# Designing a minibinder against Acinetobacter SecB

The target is the preprotein translocase subunit SecB from Acinetobacter.

Target sequence: MSVKLLDHKVMRSLVIFNSDLMDFFSKVKTVEDLPLNHEIIQPTDSVDGIYFVHYQFKHEPKLLEDNDEVKELAVIDMFFRFEVIDEEEVEQKLNNCIPSICYPYMRSFLNTLFANSGVEPVYLPLWFYKDS

Starting binder: QPLFSGENRDPEWVDIALRFAIKRIKEAPKQAKAIVAFYFGEADDTDEIAGLLLEAANGGDEKENVRRAQRILERRQQ

Predicted structure:
Amino acid sequence: MSVKLLDHKVMRSLVIFNSDLMDFFSKVKTVEDLPLNHEIIQPTDSVDGIYFVHYQFKHEPKLLEDNDEVKELAVIDMFFRFEVIDEEEVEQKLNNCIPSICYPYMRSFLNTLFANSGVEPVYLPLWFYKDS
Amino acid sequence: QPLFSGENRDPEWVDIALRFAIKRIKEAPKQAKAIVAFYFGEADDTDEIAGLLLEAANGGDEKENVRRAQRILERRQQ
């Protein structure tokens, strides 16, 4: 009601399928096991009430070498454009959208990617709103 | 041709794409170049920040060009 998702884009997706990545996903039990990060951004010349969320999945191998141009990593950068109608408590309102809106998009992207890649399918956990 | 050239650019998404590319130029210059080329084309002179990022990604003075791009973006915010 007070926050509306206007659109979203995947700005970068890079996935190298390897045993390290498949082993990582085989051990995921909850959303908290996933390497997800976000940042709230307000563009310079936007209409009032417009905010972006940069939502990132990034899995890095334990032994990342600095000189290796081919890195064994998986990274997905999604950007979500939101309209916040009442600009009170903007950060809290947008933080509530991360698990309820942004995560489902990331989950769907990753599940679909694995399902269509000829590797073992991965079914990421659902996020459940916990009662307080 | 670039996907978002000319009259149909969404200025908010352009701003976001440039911010993302700037943050990537040091660690992943080939990725930053691809992002800029997608939005602006390799020979597009219509945006000063895009030109600086393309030069940095192609082996120019990365540190100086990124610093200039960041400064220009910050001025646009003020």

All structures and binding outcomes here are computed predictions, not measurements.

## 1. E12→F and I16→W

The starting binder is our first reference, the design to beat. Its E12 forms a salt bridge with target R81, hydrogen-bonds to the V47 backbone and touches P43, S46, I50 and F52. Its I16 lies against target I41, F52 and F79.

With both changes, predicted binding comes out far weaker than for the reference. No reliable pose emerges. The two large rings may crowd the interface, but neither can be blamed individually.

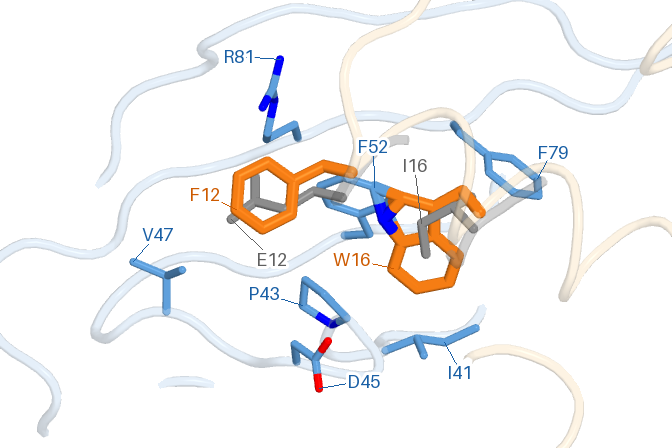
E12→F and I16→W near target I41, P43, F52, F79 and R81, with old side chains gray, new ones orange and target residues blue. Only one of the repeated predictions is pictured each time, with dashes for its possible hydrogen bonds; the text counts only contacts that most of the models share.

## 2. E12→Q

Glutamine keeps the shape of binder E12 but removes the charge that pairs with target R81. Binding after this change is predicted to be about the same. Q12 hydrogen-bonds to R81 and touches target P43 and F52, suggesting that the salt bridge is dispensable.

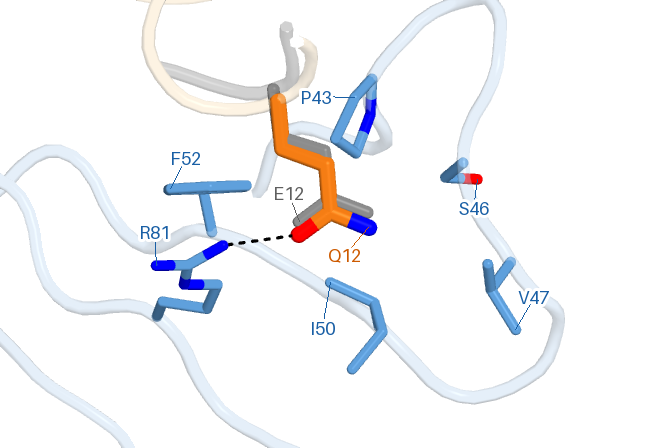
E12→Q beside target P43, F52 and R81.

## 3. E12→Y and F20→S

This mutant replaces E12, the partner of target R81, and F20, which contacts target M11, R12, H54, D77 and F79. Modelled binding stays put.

The pose shifts: Y12 meets target P43, V47 and F52, while S20 reaches only F79. The tyrosine or the shift may compensate for the lost ring, so we cannot call F20 expendable.

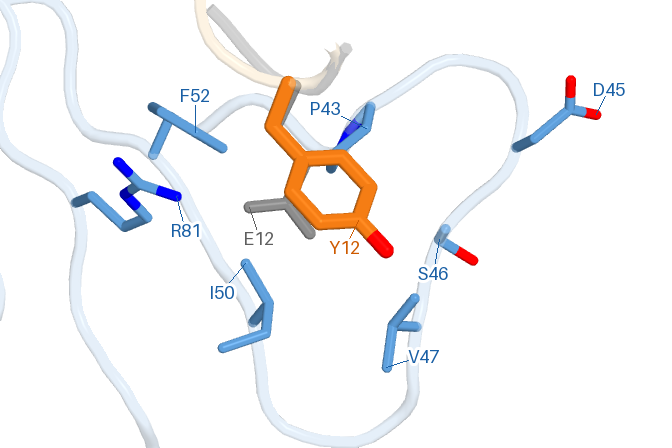
E12→Y beside target P43, V47, F52 and R81.

## 4. I16→R and A17→E

In the binder's first helix, I16 touches target I41, F52 and F79, and A17 touches target M11. With both positions charged, computed binding is about equal to the reference.

R16 keeps those contacts and adds M11, probably using its long hydrocarbon stem. E17 forms a salt bridge with target K9. Losses elsewhere, including the bridge from binder K23 to target E39, may cancel these gains.

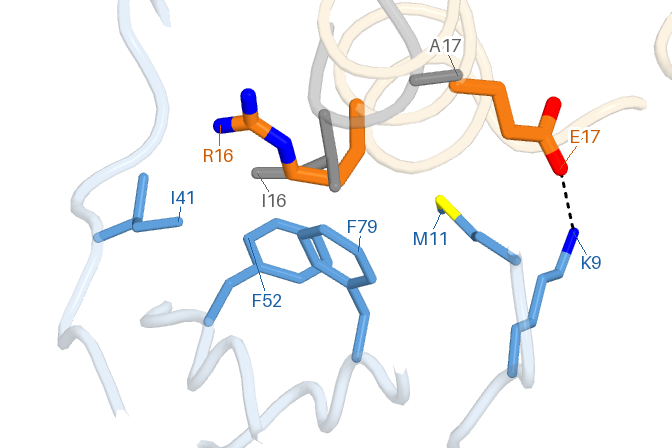
I16→R and A17→E among target K9, M11, I41, F52 and F79.

## 5. W13→K

Binder W13, also in the first helix, hydrogen-bonds to target D7 and nestles against H8, K9, M11, F52, F79 and R81. Predicted binding after the change to lysine is reduced. The mutant has no dependable pose, and a flexible, charged chain probably cannot replace the broad indole ring.

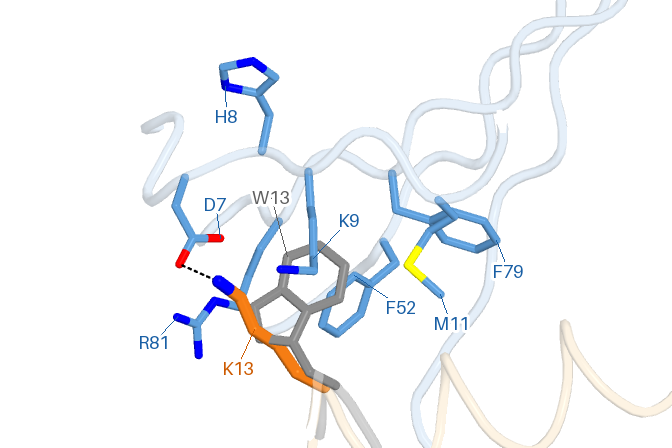
W13→K near target D7, M11, F52, F79 and R81.

## 6. E12→Y and Q31→W

Binder E12 pairs with target R81, while the loop residue Q31 hydrogen-bonds to target R12. Expected binding goes down, and the binder's placement is uncertain. Y12 is tolerated in mutant 3, which casts suspicion on W31, but neither mutant tests tyrosine alone.

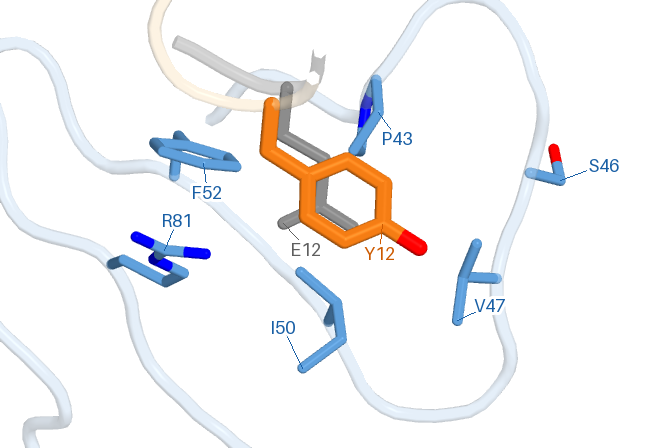
E12→Y near target P43, V47, F52 and R81.

## 7. W13→Q

Glutamine replaces the binder ring that spans target D7, M11, F52 and F79. With this change, predicted binding is far weaker than for the reference. There is no trustworthy pose to inspect. Since glutamine can also donate hydrogen bonds, the likely loss is tryptophan's extensive packing.

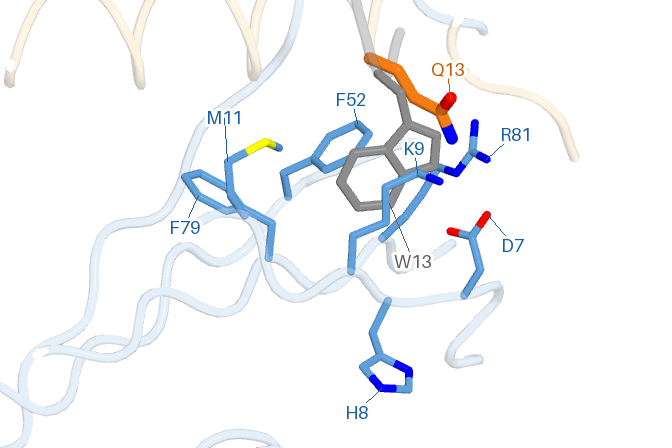
W13→Q, laid onto the earlier design's pose, near target D7, M11, F52 and F79.

## 8. W13→Y and I16→W

Binder W13 and I16 sit a helical turn apart, both touching target F52 and F79. Binding after the two changes is predicted to fall sharply, with no settled pose. Tyrosine may fill the site poorly, or W16 may crowd it. Both mutants containing W16 fare badly, though neither isolates it.

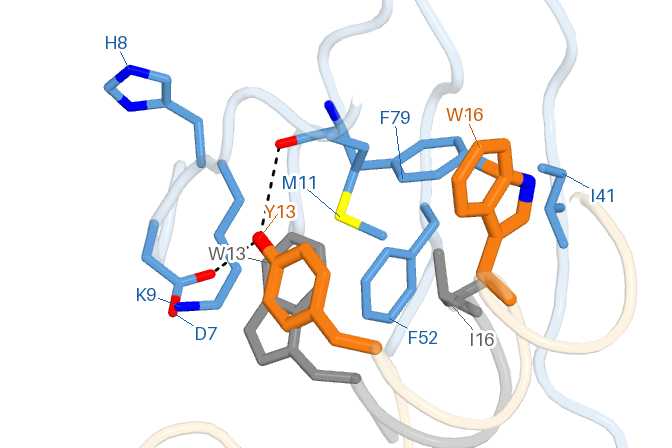
W13→Y and I16→W near target D7, M11, I41, F52 and F79.

## 9. R24→L

R24, in the binder's first helix, holds its positive charge close to that of target R12. Modelled binding goes up greatly, and this mutant becomes the reference.

L24 now rests against R12, and binder D15, R19 and K63 gain contacts around target Q42 and T44. The likely explanation is that leucine removes a repulsion while offering nonpolar surface to the arginine's stem.

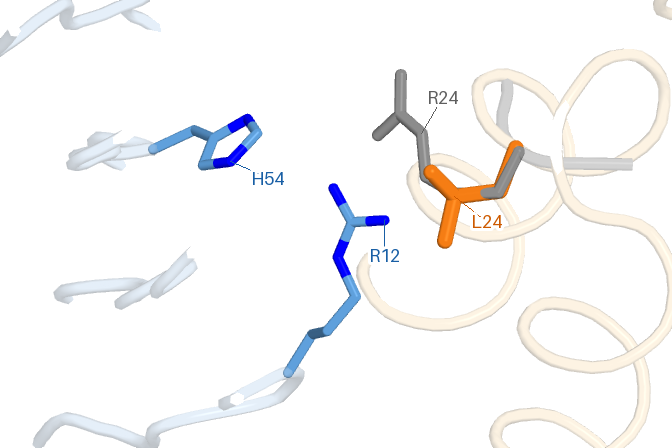
R24→L beside target R12 and H54.

## 10. F20→Y

With L24 carried forward, this change adds a hydroxyl to the binder ring lying against target M11, R12, H54, D77 and F79. Predicted binding comes out weaker than for the reference.

Y20 keeps these neighbours and adds hydrogen bonds to R12 and D77, but the recently gained contacts at target Q42 and T44 disappear. The new bonds may not repay the cost of accommodating the hydroxyl and stripping away its water.

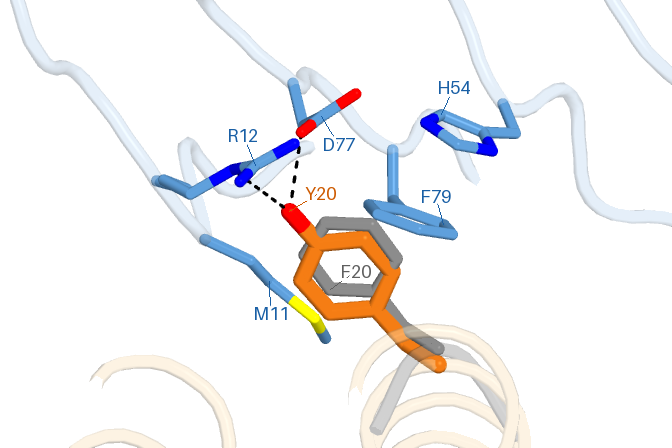
F20→Y among target M11, R12, H54, D77 and F79.

## 11. L3→F

Binder L3 sits in a loop and makes no lasting contact with the target. Computed binding after the change is essentially unaltered. F3 finds no steady partner either, which probably explains the lack of effect.

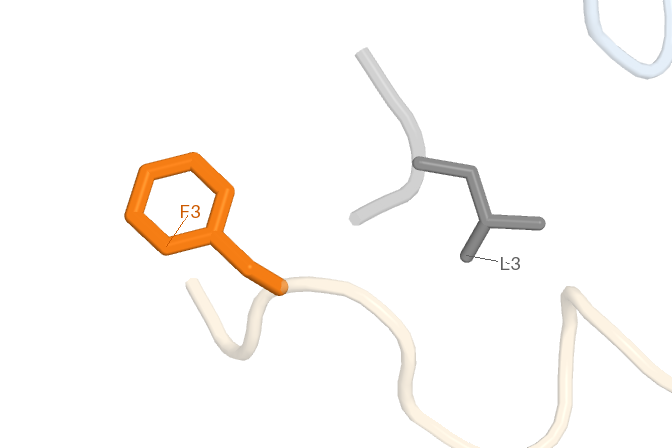
L3→F, with the old binder laid onto the new pose and no target residue close enough to draw.

## 12. F20→V

A small, branched side chain replaces the binder ring that touches target M11, R12, H54, D77 and F79. Expected binding goes down steeply.

V20 reaches only M11 and F79. Lost packing is a plausible cause, but size cannot be the whole story: serine is tolerated in mutant 3, where Y12 and R24 are present and the pose shifts.

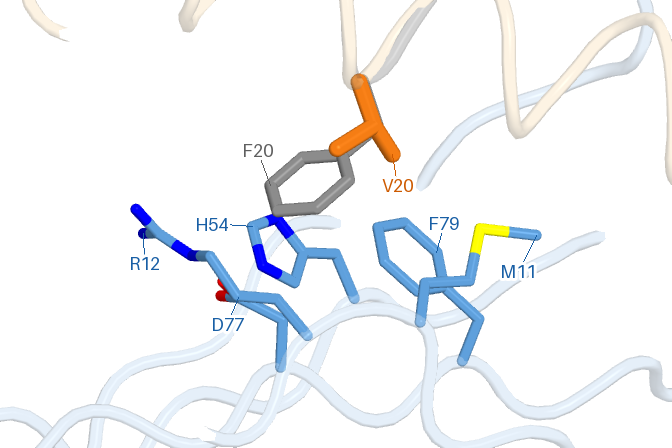
F20→V among target M11, R12, H54, D77 and F79.

## 13. K23→N

Binder K23 reaches from the first helix to form a salt bridge with target E39. With asparagine here, modelled binding is weaker than for the reference. N23 has no consistent target contact. The mutant may suffer from losing the bridge while taking on a short, polar residue poorly suited to helices.

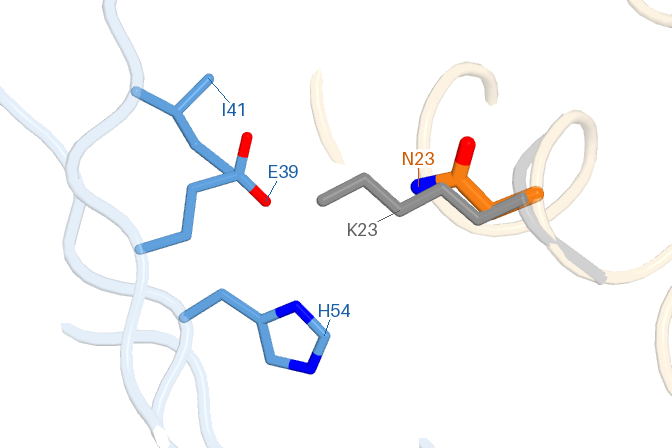
K23→N near target E39, I41 and H54.

## 14. E12→L and A21→L

In the reference, binder E12 touches target F52 and pairs with R81, while binder A21 has no steady target partner. Binding after these changes is predicted to improve, and both are carried into the new reference.

L12 lies against target P43, V47 and F52, a nonpolar patch that plausibly suits leucine. L21 still makes no regular contact. Elsewhere, binder E27 gains a salt bridge with target R12 as binder Q31 loses its hydrogen bond there. L21 could act through the fold, so the credit belongs to the pair.

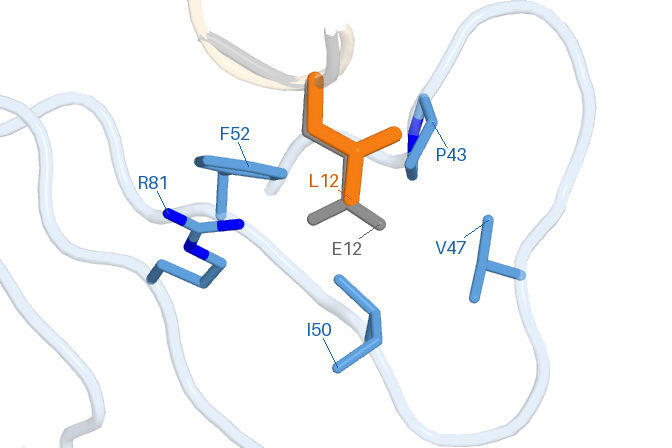
E12→L beside target P43, V47, I50, F52 and R81.

## 15. K23→L

Leucine now replaces the binder lysine that pairs with target E39. Predicted binding holds steady, and the reference keeps K23.

L23 only grazes target H54, so the bridge appears unnecessary in this background. Leucine may support the helix better than asparagine does, although the two are tested against different references.

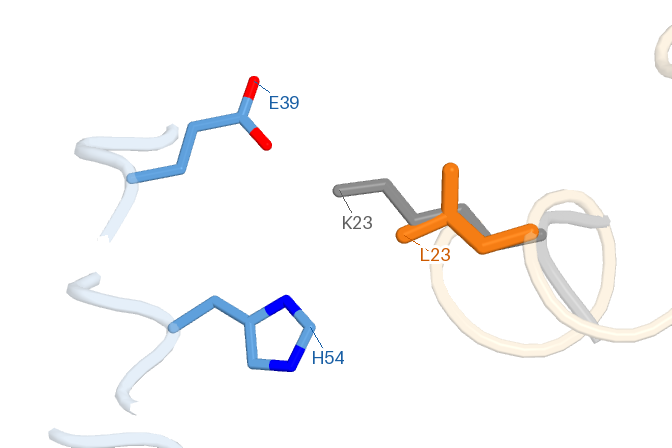
K23→L near target E39 and H54.

## 16. L3→F and A32→F

In the current reference, binder L3 touches target M11, while A32, in the second helix, has no stable target contact. With both changed, computed binding comes out weaker.

F3 merely brushes target K9 and V10, F32 finds no steady partner, and binder L24 loses contact with target R12. The added bulk may disturb how the binder sits. L3→F is neutral in mutant 11, but there L3 has no contact to lose, so either change could be responsible.

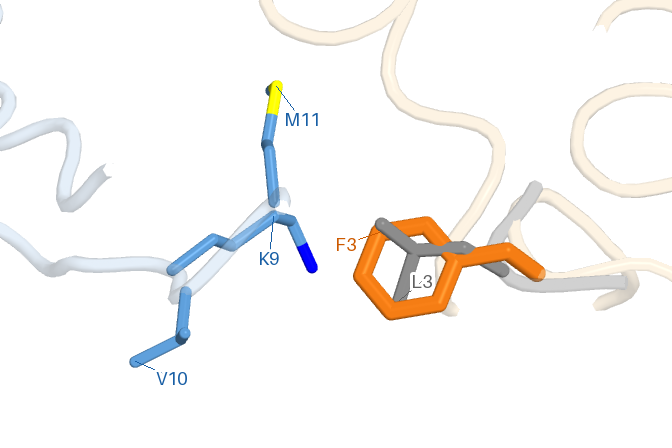
L3→F near target K9, V10 and M11.

## 17. F4→N and L12→K

The binder's loop residue F4 rests on target K9 and M11, and its L12 on target P43, V47 and F52. Predicted binding after these changes is greatly reduced.

N4 loses its hold on the target, K12 touches target I50 and F52, and binder L24 again parts from target R12. Lost nonpolar packing and a positive charge near target R81 may both contribute.

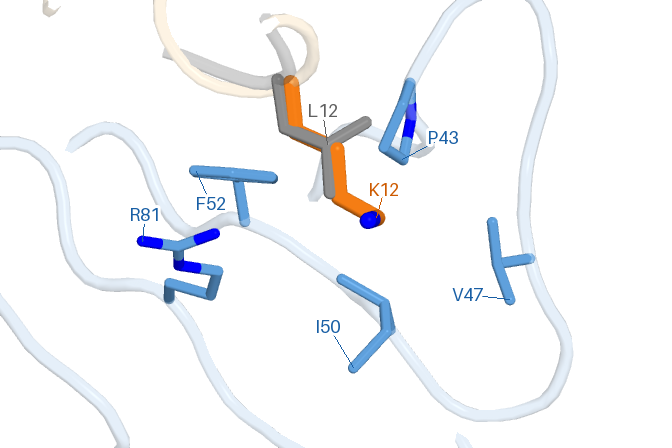
L12→K among target P43, V47, I50, F52 and R81.

## What this target wants from a binder

The best design is mutant 14, carrying E12→L, A21→L and R24→L. It is predicted to bind far better than the starting binder, with a confidently modelled interface.

Final binder: QPLFSGENRDPLWVDIALRFLIKLIKEAPKQAKAIVAFYFGEADDTDEIAGLLLEAANGGDEKENVRRAQRILERRQQ

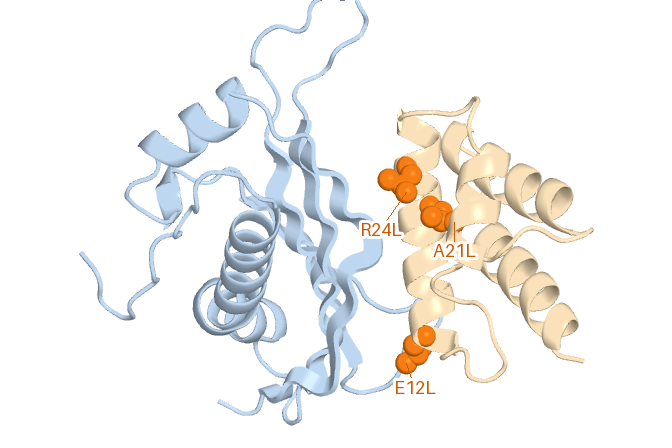
The final complex, with the target pale blue, the binder pale orange and side chains that differ from the start as orange spheres.

The predictions favor an interface carried by the binder's first helix, with tryptophan at 13 and phenylalanine at 20 covering the surface around target M11 and F79. Between them, position 16 appears to need hydrocarbon against target F52 and F79, supplied by isoleucine or, alongside E17, by arginine.

The clearest predicted gain comes from leucine at 24, in place of a positive charge facing target R12. Leucines at 12 and 21 are favored as a pair, and position 23 accepts lysine or leucine.

The predictions argue against lysine or glutamine at 13, valine or tyrosine at 20, and asparagine at 23. Tryptophan at 16 or 31, phenylalanine at 32, lysine at 12 and asparagine at 4 also deserve caution, though each appears only alongside another change.